User: The target is a DUF2750 domain-containing protein from Rubritalea, possibly just one domain of it. Its site combines helices, strands and loops.

Target sequence: MTPAQREHVTSLTAAERHFHFIDKVVEHQAVWTLKKGEELLLFRDDNGKMSIPVWPHPDYAQVIAPSTWRNASVMRIDLDSFLNRTLPSCVKDDVHFLVFPVSDKKGNVVAAKDLQQELSDALENAKNKKPRTLDDLPTLPDDFIAQL

Starting minibinder, 75 residues: QKFSDDQMTAIIRAYLTPILAKEGYEILDIQLINPGLQLYRLKIRNVKTGEIKNARFLASKEPGSDEVEEKLEIF

In silico complex, binder last:
């Protein structure tokens, strides 16, 4: 990953970084997170939920971990293990994921069950050609926008 | 007053129905799969061929922004 690619990705919104994470995890078949000693790092987020931070590449984790999660080291989890071991355990324990946090921008927080479904969908959809994106969508209803 | 997830989903179904109909699709199913991003999974049917496809719709807004990021993809 080039420095220019890294700078561009970290400038994205939380939603854009979330989709970048999904795409890259499927492409590279790996998830990056943190550990303390031999155990995955969990932390309690601002909403009181136990959470695990995740990234699509170790460089991002190495930048933020020293300031935010002291004494943690970067850990790779292969996607098969993440889907079949990590995620099921997190669903059972109601653990959430903080997706792709960067130094000055919070990541999207997602329940393990929802992330599990998203990754399963992304793997199935990757068997197809590039998706067709519809442009020029009408404005969303005002009462929906007010809820955002 | 906050809308429930079901109310939000119903609004998105009504919003997407004419858009997808213009493209030749009908909605078979829609689910909210990521409330924080307002990310929806759809099953849609090509009304001429009967082919069933997956689709997803995003409607996200950063706090303090006036802009909504929306994206509709058909797989």
């Amino acid at each position: 990953m080039t420095p220019a690619q890294r700078e561009h990705v970290t400038s994205l919104t939380a939603a854009e970084r979330h989709f970048h994470f999904i795409d890259k995890v499927v492409e590279h078949q790996a998830v990056w997170t943190l550990k303390k000693g031999e155990e995955l790092l969990l932390f309690r987020d601002d909403n009181g939920k136990m959470s695990i931070p995740v990234w699509p590449h170790p460089d991002y984790a190495q930048v933020i971990a020293p300031s935010t999660w002291r004494n943690a080291s970067v850990m790779r989890i292969d996607l098969d293990s993440f889907l079949n071991r990590t995620l099921p355990s997190c669903v059972k324990d109601d653990v959430h994921f903080l997706v792709f946090p960067v130094s000055d921008k919070k990541g999207n927080v997602v329940a393990a069950k929802d992330l599990q479904q998203e990754l399963s969908d992304a793997l199935e959809n990757a068997k197809n050609k590039k998706p067709r994106t519809l442009d020029d969508l009408p404005t969303l209803p005002d009462d929906f926008i007010a809820q955002l | 007053q906050k809308f429930s997830d079901d109310q939000m989903t119903a609004i998105i179904r009504a919003y997407l129905t004419p858009i997808l109909a213009k493209e030749g699709y009908e909605i078979l199913d829609i689910q909210l799969i990521n409330p924080g991003l307002q990310l929806y999974r759809l099953k849609i049917r090509n009304v001429k061929t009967g082919e069933i496809k997956n689709a997803r719709f995003l409607a996200s807004k950063e706090p303090g922004s006036d802009e909504v990021e929306e994206k509709l993809e058909i797989f």

Reply: Every structure and binding outcome here is predicted, not measured.

User: The first design pairs binder mutations Asn54Arg and Lys61Arg. Asn54, in strand 3, hydrogen-bonds to target Asn125; loop residue Lys61 touches target Leu148. Would this be considered affinity-maturing?

Reply: Yes, it matures predicted affinity and becomes the running best. Arg54 keeps the hydrogen bond and reaches target Asp121, while Arg61 adds a hydrogen bond to Leu148's backbone. Arginine's reach and multiple donors may help at either position.

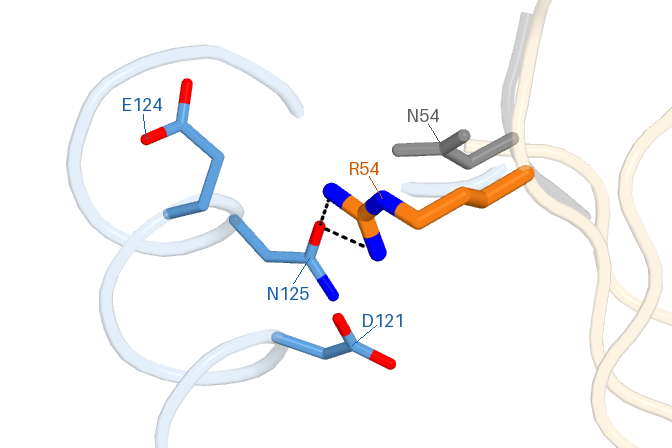
Asn54Arg near target Asp121, Glu124 and Asn125, with the old side chain gray, the new one orange and target residues blue. In every panel, a dashed line is a polar contact in that particular model; only those that persist from model to model count as bonds in the text.

User: Terminal Gln1 makes a backbone hydrogen bond to target Gln147. Leu72, in strand 4, pairs backbones with target Leu134 and touches both it and Leu137. Do you estimate that Gln1His with Leu72Phe strengthens, weakens or preserves binding?

Reply: Strengthens it greatly, by this estimate, so both carry into the running best. His1 has no stable contact, while Phe72 keeps leucine's partners. Its ring may cover those target leucines better, though neither mutation is isolated.

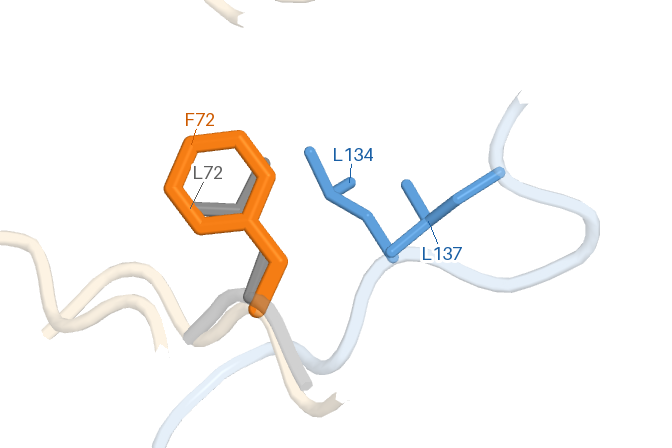
Leu72Phe beside target Leu134 and Leu137.

User: Ile12, in helix 1, rests on target Phe144, and loop residue Val68 on target Leu148. Does the Ile12Leu, Val68Ile variant hold on as well as before?

Reply: No, it is predicted to hold on far less well. Leu12 retains Phe144 and Ile68 adds target Ile145, but binder Gln38 loses Phe144. These similar side chains may pack differently enough to disturb their neighbors.

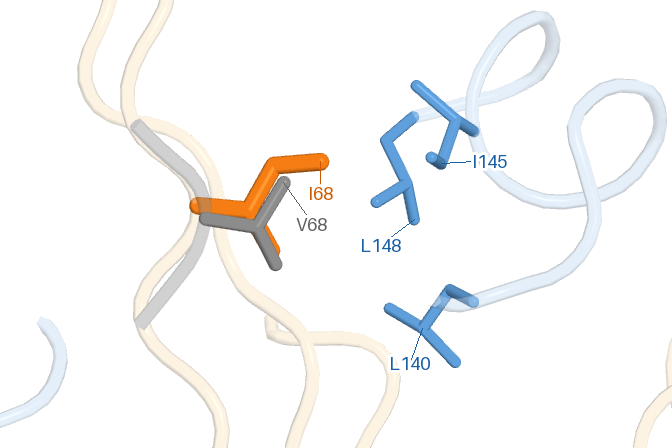
Val68Ile with target Leu140, Ile145 and Leu148.

User: Leu39, in strand 2, touches target Phe19. Glu69, in strand 4, hydrogen-bonds to target Thr13 near the like-charged Glu16. Does Leu39Met with Glu69Ile lose or gain affinity?

Reply: It loses much predicted affinity. Met39 keeps Phe19 and adds target Glu118, but Ile69 makes no lasting contact. Relieving the charge repulsion may not repay the lost hydrogen bond.

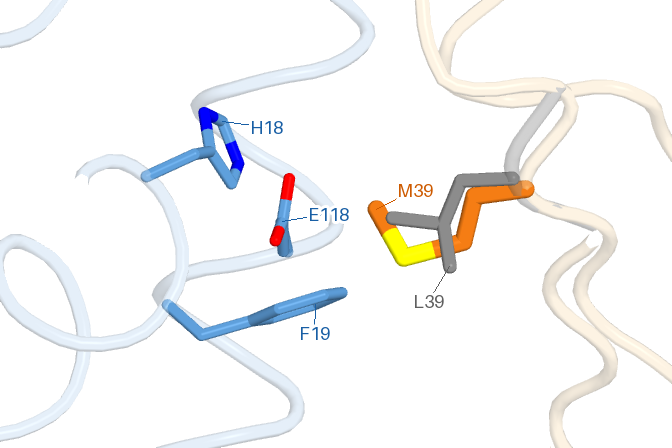
Leu39Met among target His18, Phe19 and Glu118.

User: In the running best, Arg54 forms a salt bridge with target Asp121 and a hydrogen bond with Asn125; Phe72 lies on target Leu134 and Leu137. True or false: Arg54Ile with Phe72Asp binds less tightly.

Reply: True, far less tightly in the prediction. No reliable binding arrangement emerges, so new contacts are unknown. Plausibly both are mismatched: isoleucine cannot make arginine's polar bonds, and aspartate brings charge to a hydrophobic patch.

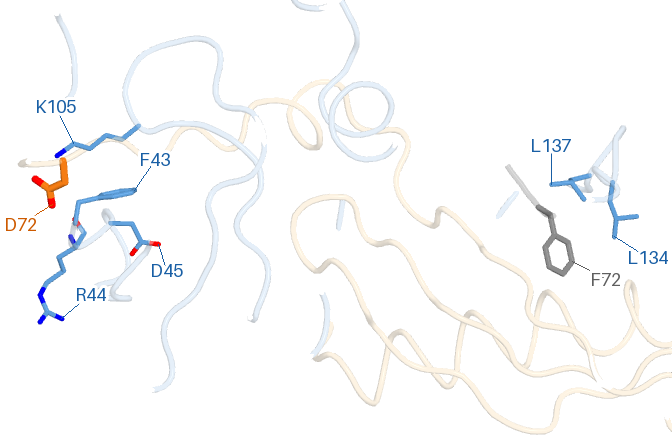
Phe72Asp overlaid on the earlier design's pose, with target Leu134, Leu137 and nearby residues.

User: Loop residue Leu37 touches target Ala14, Ala15, His18 and Asn108; Leu58, in strand 3, touches target Ala15 and Phe19. Say whether Leu37Met with Leu58Asn hurts or helps.

Reply: It hurts predicted binding. Met37 trades Ala14 for Phe19, and Asn58 loses Ala15. A polar amide probably suits this nonpolar surface poorly, though methionine may share the blame.

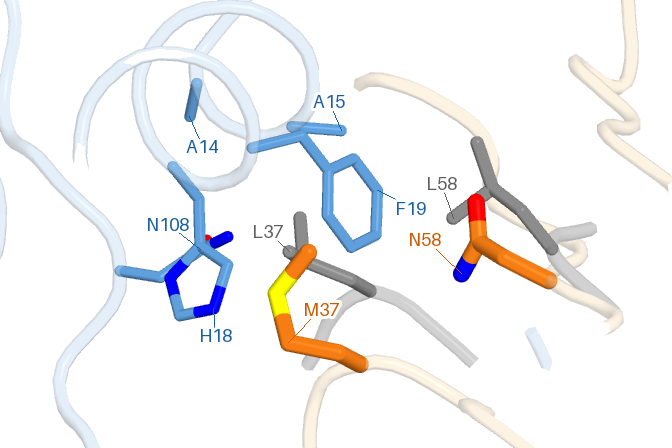
Leu37Met and Leu58Asn around target Ala14, Ala15, His18, Phe19 and Asn108.

User: Arg54 bonds to target Asp121 and Asn125, while Ser60, in strand 3, only grazes target Ala15. Would Arg54His with Ser60Ile mature affinity?

Reply: No, it sharply erodes predicted affinity. Ile60 settles against Ala15, but His54 has no steady partner. Shorter and mostly uncharged, histidine probably cannot replace the salt bridge.

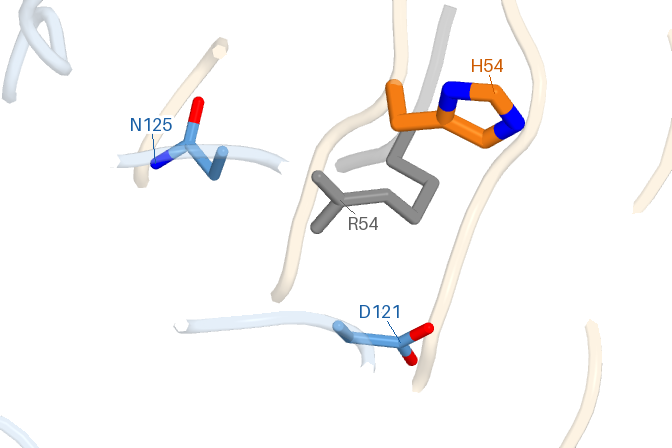
Arg54His near target Asp121 and Asn125.

User: Ile12 touches target Phe144, and Arg56, in strand 3, lies against target Phe19. What is your estimate for Ile12Val with Arg56Glu?

Reply: Binding weakens greatly, by this estimate. Val12 still reaches Phe144, but Glu56 leaves Phe19 and sits near target Asp121. Repulsion between those acids is a likely cost, perhaps compounded by valine's smaller surface.

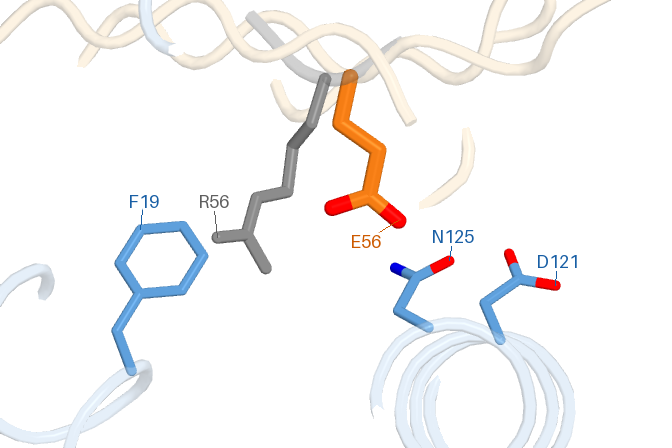
Arg56Glu with target Phe19, Asp121 and Asn125.

User: Leu37 sits among target Ala14, Ala15, His18 and Asn108, and Leu39 against target Phe19. With Leu37Ala and Leu39Val, does the binder hold on as well?

Reply: No, its predicted hold is weaker. Ala37 retains only Asn108, while Val39 keeps Phe19 and adds target Glu118. Alanine probably leaves leucine's space underfilled.

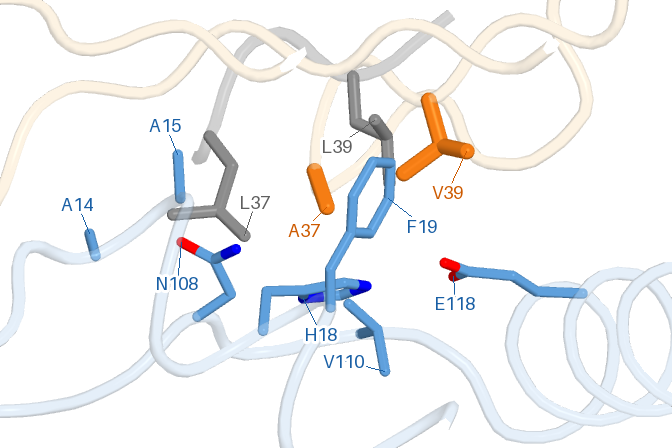
Leu37Ala and Leu39Val with target Ala14, Ala15, His18, Phe19, Asn108, Val110 and Glu118.

User: Loop residue Phe3 touches target Asp143 and Gln147, with a backbone hydrogen bond to the latter. Leu37 occupies that spot by target His18. Does Phe3Met with Leu37Phe lose or gain affinity?

Reply: It loses heavily in predicted affinity. Met3 preserves its contacts and Phe37 adds target Phe19, yet binder Ile33 loses target Asp114 and Glu118. The bulkier ring at 37 may displace its neighbors.

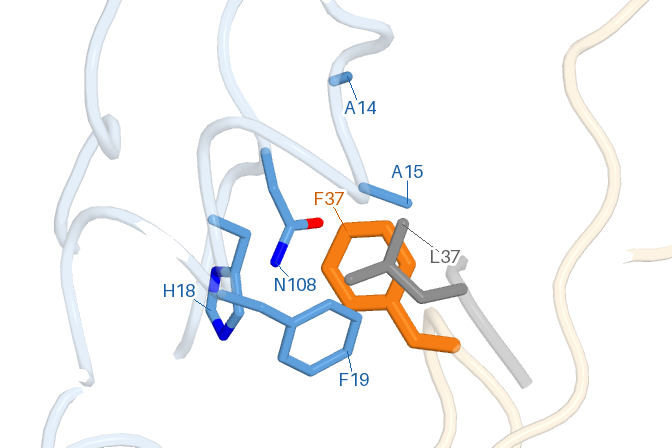
Leu37Phe among target Ala14, Ala15, His18, Phe19 and Asn108.

User: Arg61 touches target Leu148 and hydrogen-bonds to its backbone; Phe72 covers target Leu134 and Leu137. True or false: Arg61Lys with Phe72Met binds less tightly.

Reply: True, as modelled. Lys61 still touches Leu148 but lacks the hydrogen bond, and Met72 keeps the same partners. The missing bond, the loss of a rigid ring, or both could be responsible.

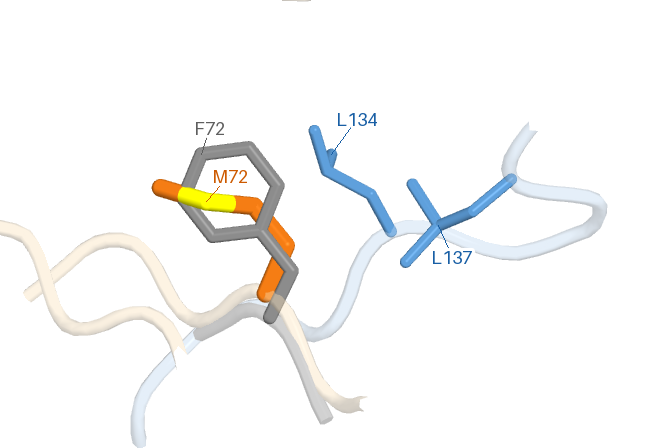
Phe72Met beside target Leu134 and Leu137.

User: Ile74, in strand 4, pairs backbones with target Arg132 and touches target Leu134, while Arg54 links target Asp121 and Asn125. Does Arg54Asn with Ile74Met hurt or help?

Reply: It hurts, according to the prediction. Asn54 bonds only to Asn125. Met74 keeps its contacts and adds packing against Arg132, but binder Phe72 loses target Leu137. The missing salt bridge is again a likely contributor.

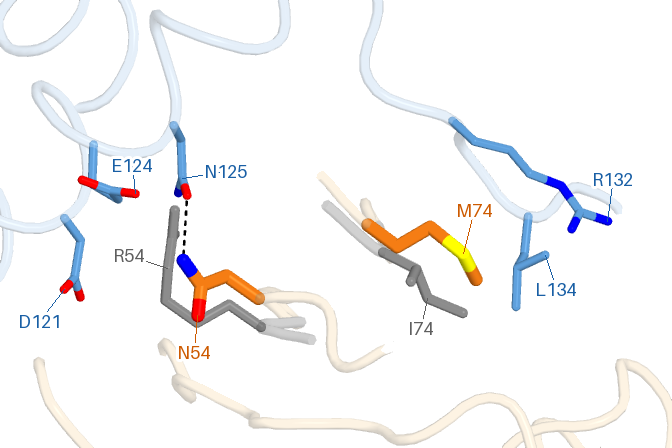
Ile74Met and Arg54Asn with target Asp121, Glu124, Asn125, Arg132 and Leu134.

User: Ile12 meets target Phe144. Loop residue Glu62 touches target Thr13 and hydrogen-bonds to the backbone of Ala14. Would Ile12Met with Glu62Ile count as affinity-maturing?

Reply: No, predicted affinity erodes badly. Met12 stays on Phe144, but Ile62 has no consistent contact. Its side chain cannot accept a hydrogen bond, which probably costs the loop an anchor.

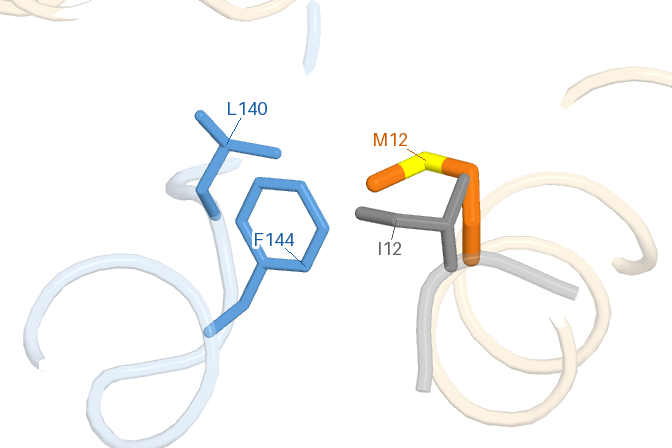
Ile12Met near target Leu140 and Phe144.

User: Glu23, in helix 1, salt-bridges to target Arg132 and touches Leu134. Leu58 rests on target Ala15 and Phe19. Would you expect Glu23Asp with Leu58Ala to strengthen, weaken or preserve binding?

Reply: It weakens substantially, by this estimate. Asp23 keeps the salt bridge but loses Leu134, and Ala58 loses Ala15. Both shorter side chains seem to give up useful packing.

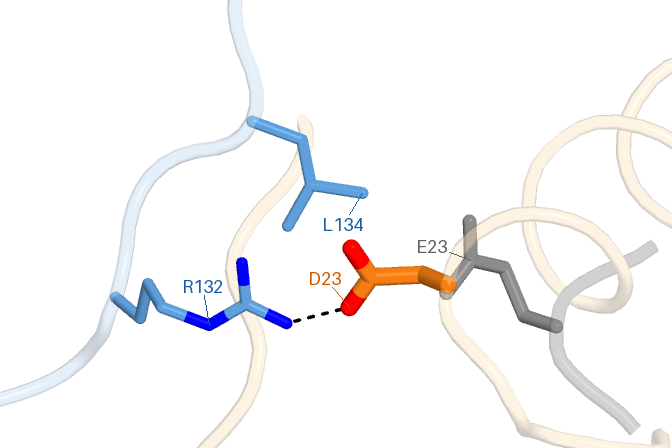
Glu23Asp with target Arg132 and Leu134.

User: Phe3 lies on target Asp143 and Gln147, and Arg54 engages target Asp121 and Asn125. Does the Phe3Ile, Arg54Ser variant hold on as well as the running best?

Reply: No, its predicted grip is much weaker. Ile3 keeps Gln147 but loses Asp143, and Ser54 retains only the Asn125 hydrogen bond. That bond alone seems no substitute for arginine, although the missing ring may also matter.

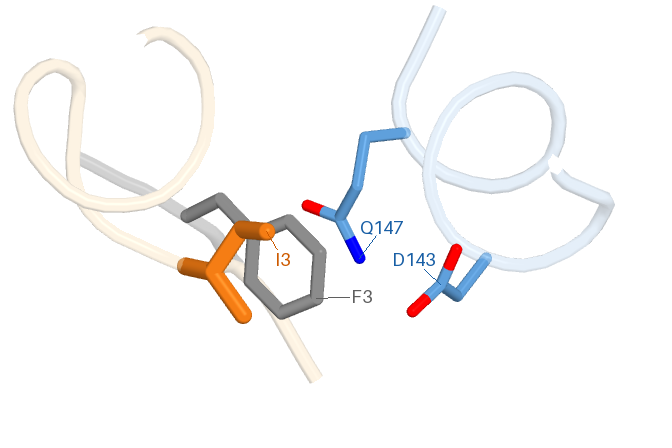
Phe3Ile near target Asp143 and Gln147.

User: Gln38, in strand 2, touches target Phe144 and Leu148; Phe72 sits on target Leu134 and Leu137. Is affinity lost or gained with Gln38Ala and Phe72Val?

Reply: A great deal is predicted to be lost. Ala38 gives up Leu148, and binder Glu62 and Glu69 lose their hydrogen bonds to the target. Val72 keeps the same partners but probably covers them less fully.

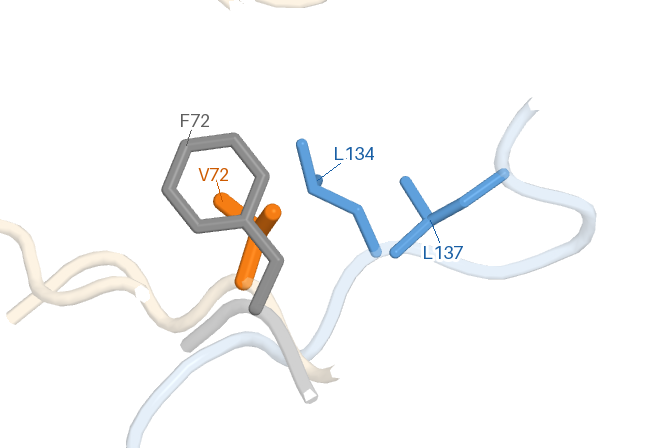
Phe72Val beside target Leu134 and Leu137.

User: Leu58 contacts target Ala15 and Phe19, and Glu70, in strand 4, touches target Leu140. True or false: Leu58Met with Glu70Ile binds less tightly.

Reply: True, predicted binding is weaker. Both new residues keep the same partners. Small shifts occur elsewhere, including binder Tyr15 leaving target Pro141, but the contacts offer no clear explanation.

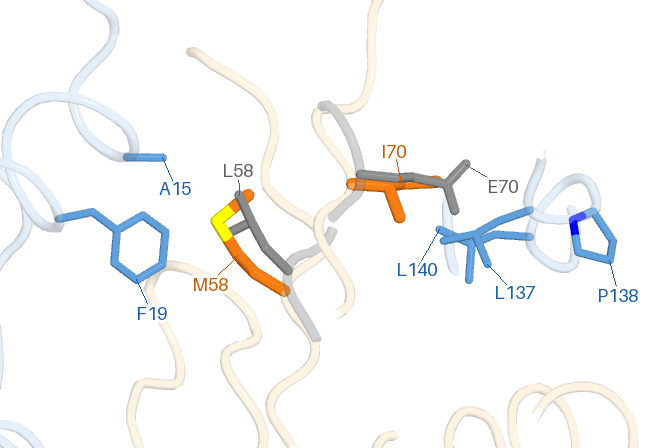
Leu58Met and Glu70Ile with target Ala15, Phe19, Leu137, Pro138 and Leu140.

User: Which design is best overall, and what does this target want?

Reply: The second design, carrying Gln1His, Asn54Arg, Lys61Arg and Leu72Phe, is predicted to bind far better than the start, with a confidently modelled interface.

Final sequence: HKFSDDQMTAIIRAYLTPILAKEGYEILDIQLINPGLQLYRLKIRNVKTGEIKRARFLASREPGSDEVEEKFEIF

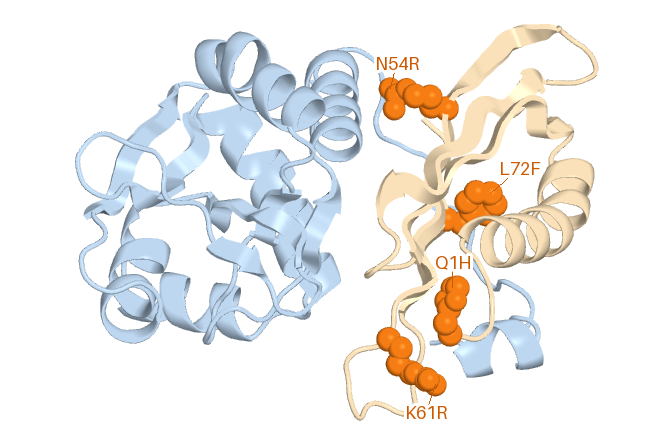
The final complex, with the target pale blue, the binder pale orange and side chains differing from the start as orange spheres.

Because mutations come in pairs, single-position preferences are inferences. The predictions favor a binder strand whose residues 72 and 74 pair backbones with target Leu134 and Arg132, with phenylalanine at 72 covering Leu134 and Leu137. They favor binder Phe3, Met8, Ile11, Ile12 and Tyr15 along the target stretch from Pro138 to Gln147, and leucines at binder positions 37, 39 and 58 around target Ala15, His18 and Phe19.

Around that packing, they favor long polar side chains on the binder: Arg41 and Arg54 for target Asp121, Arg61 for Leu148's backbone, Glu23 for Arg132, and Glu62 and Glu69 for Ala14 and Thr13. They argue against an acid at 56 or 72, hydrophobic replacements for these polar anchors, and resizing well-seated hydrophobic residues merely to reach another neighbor.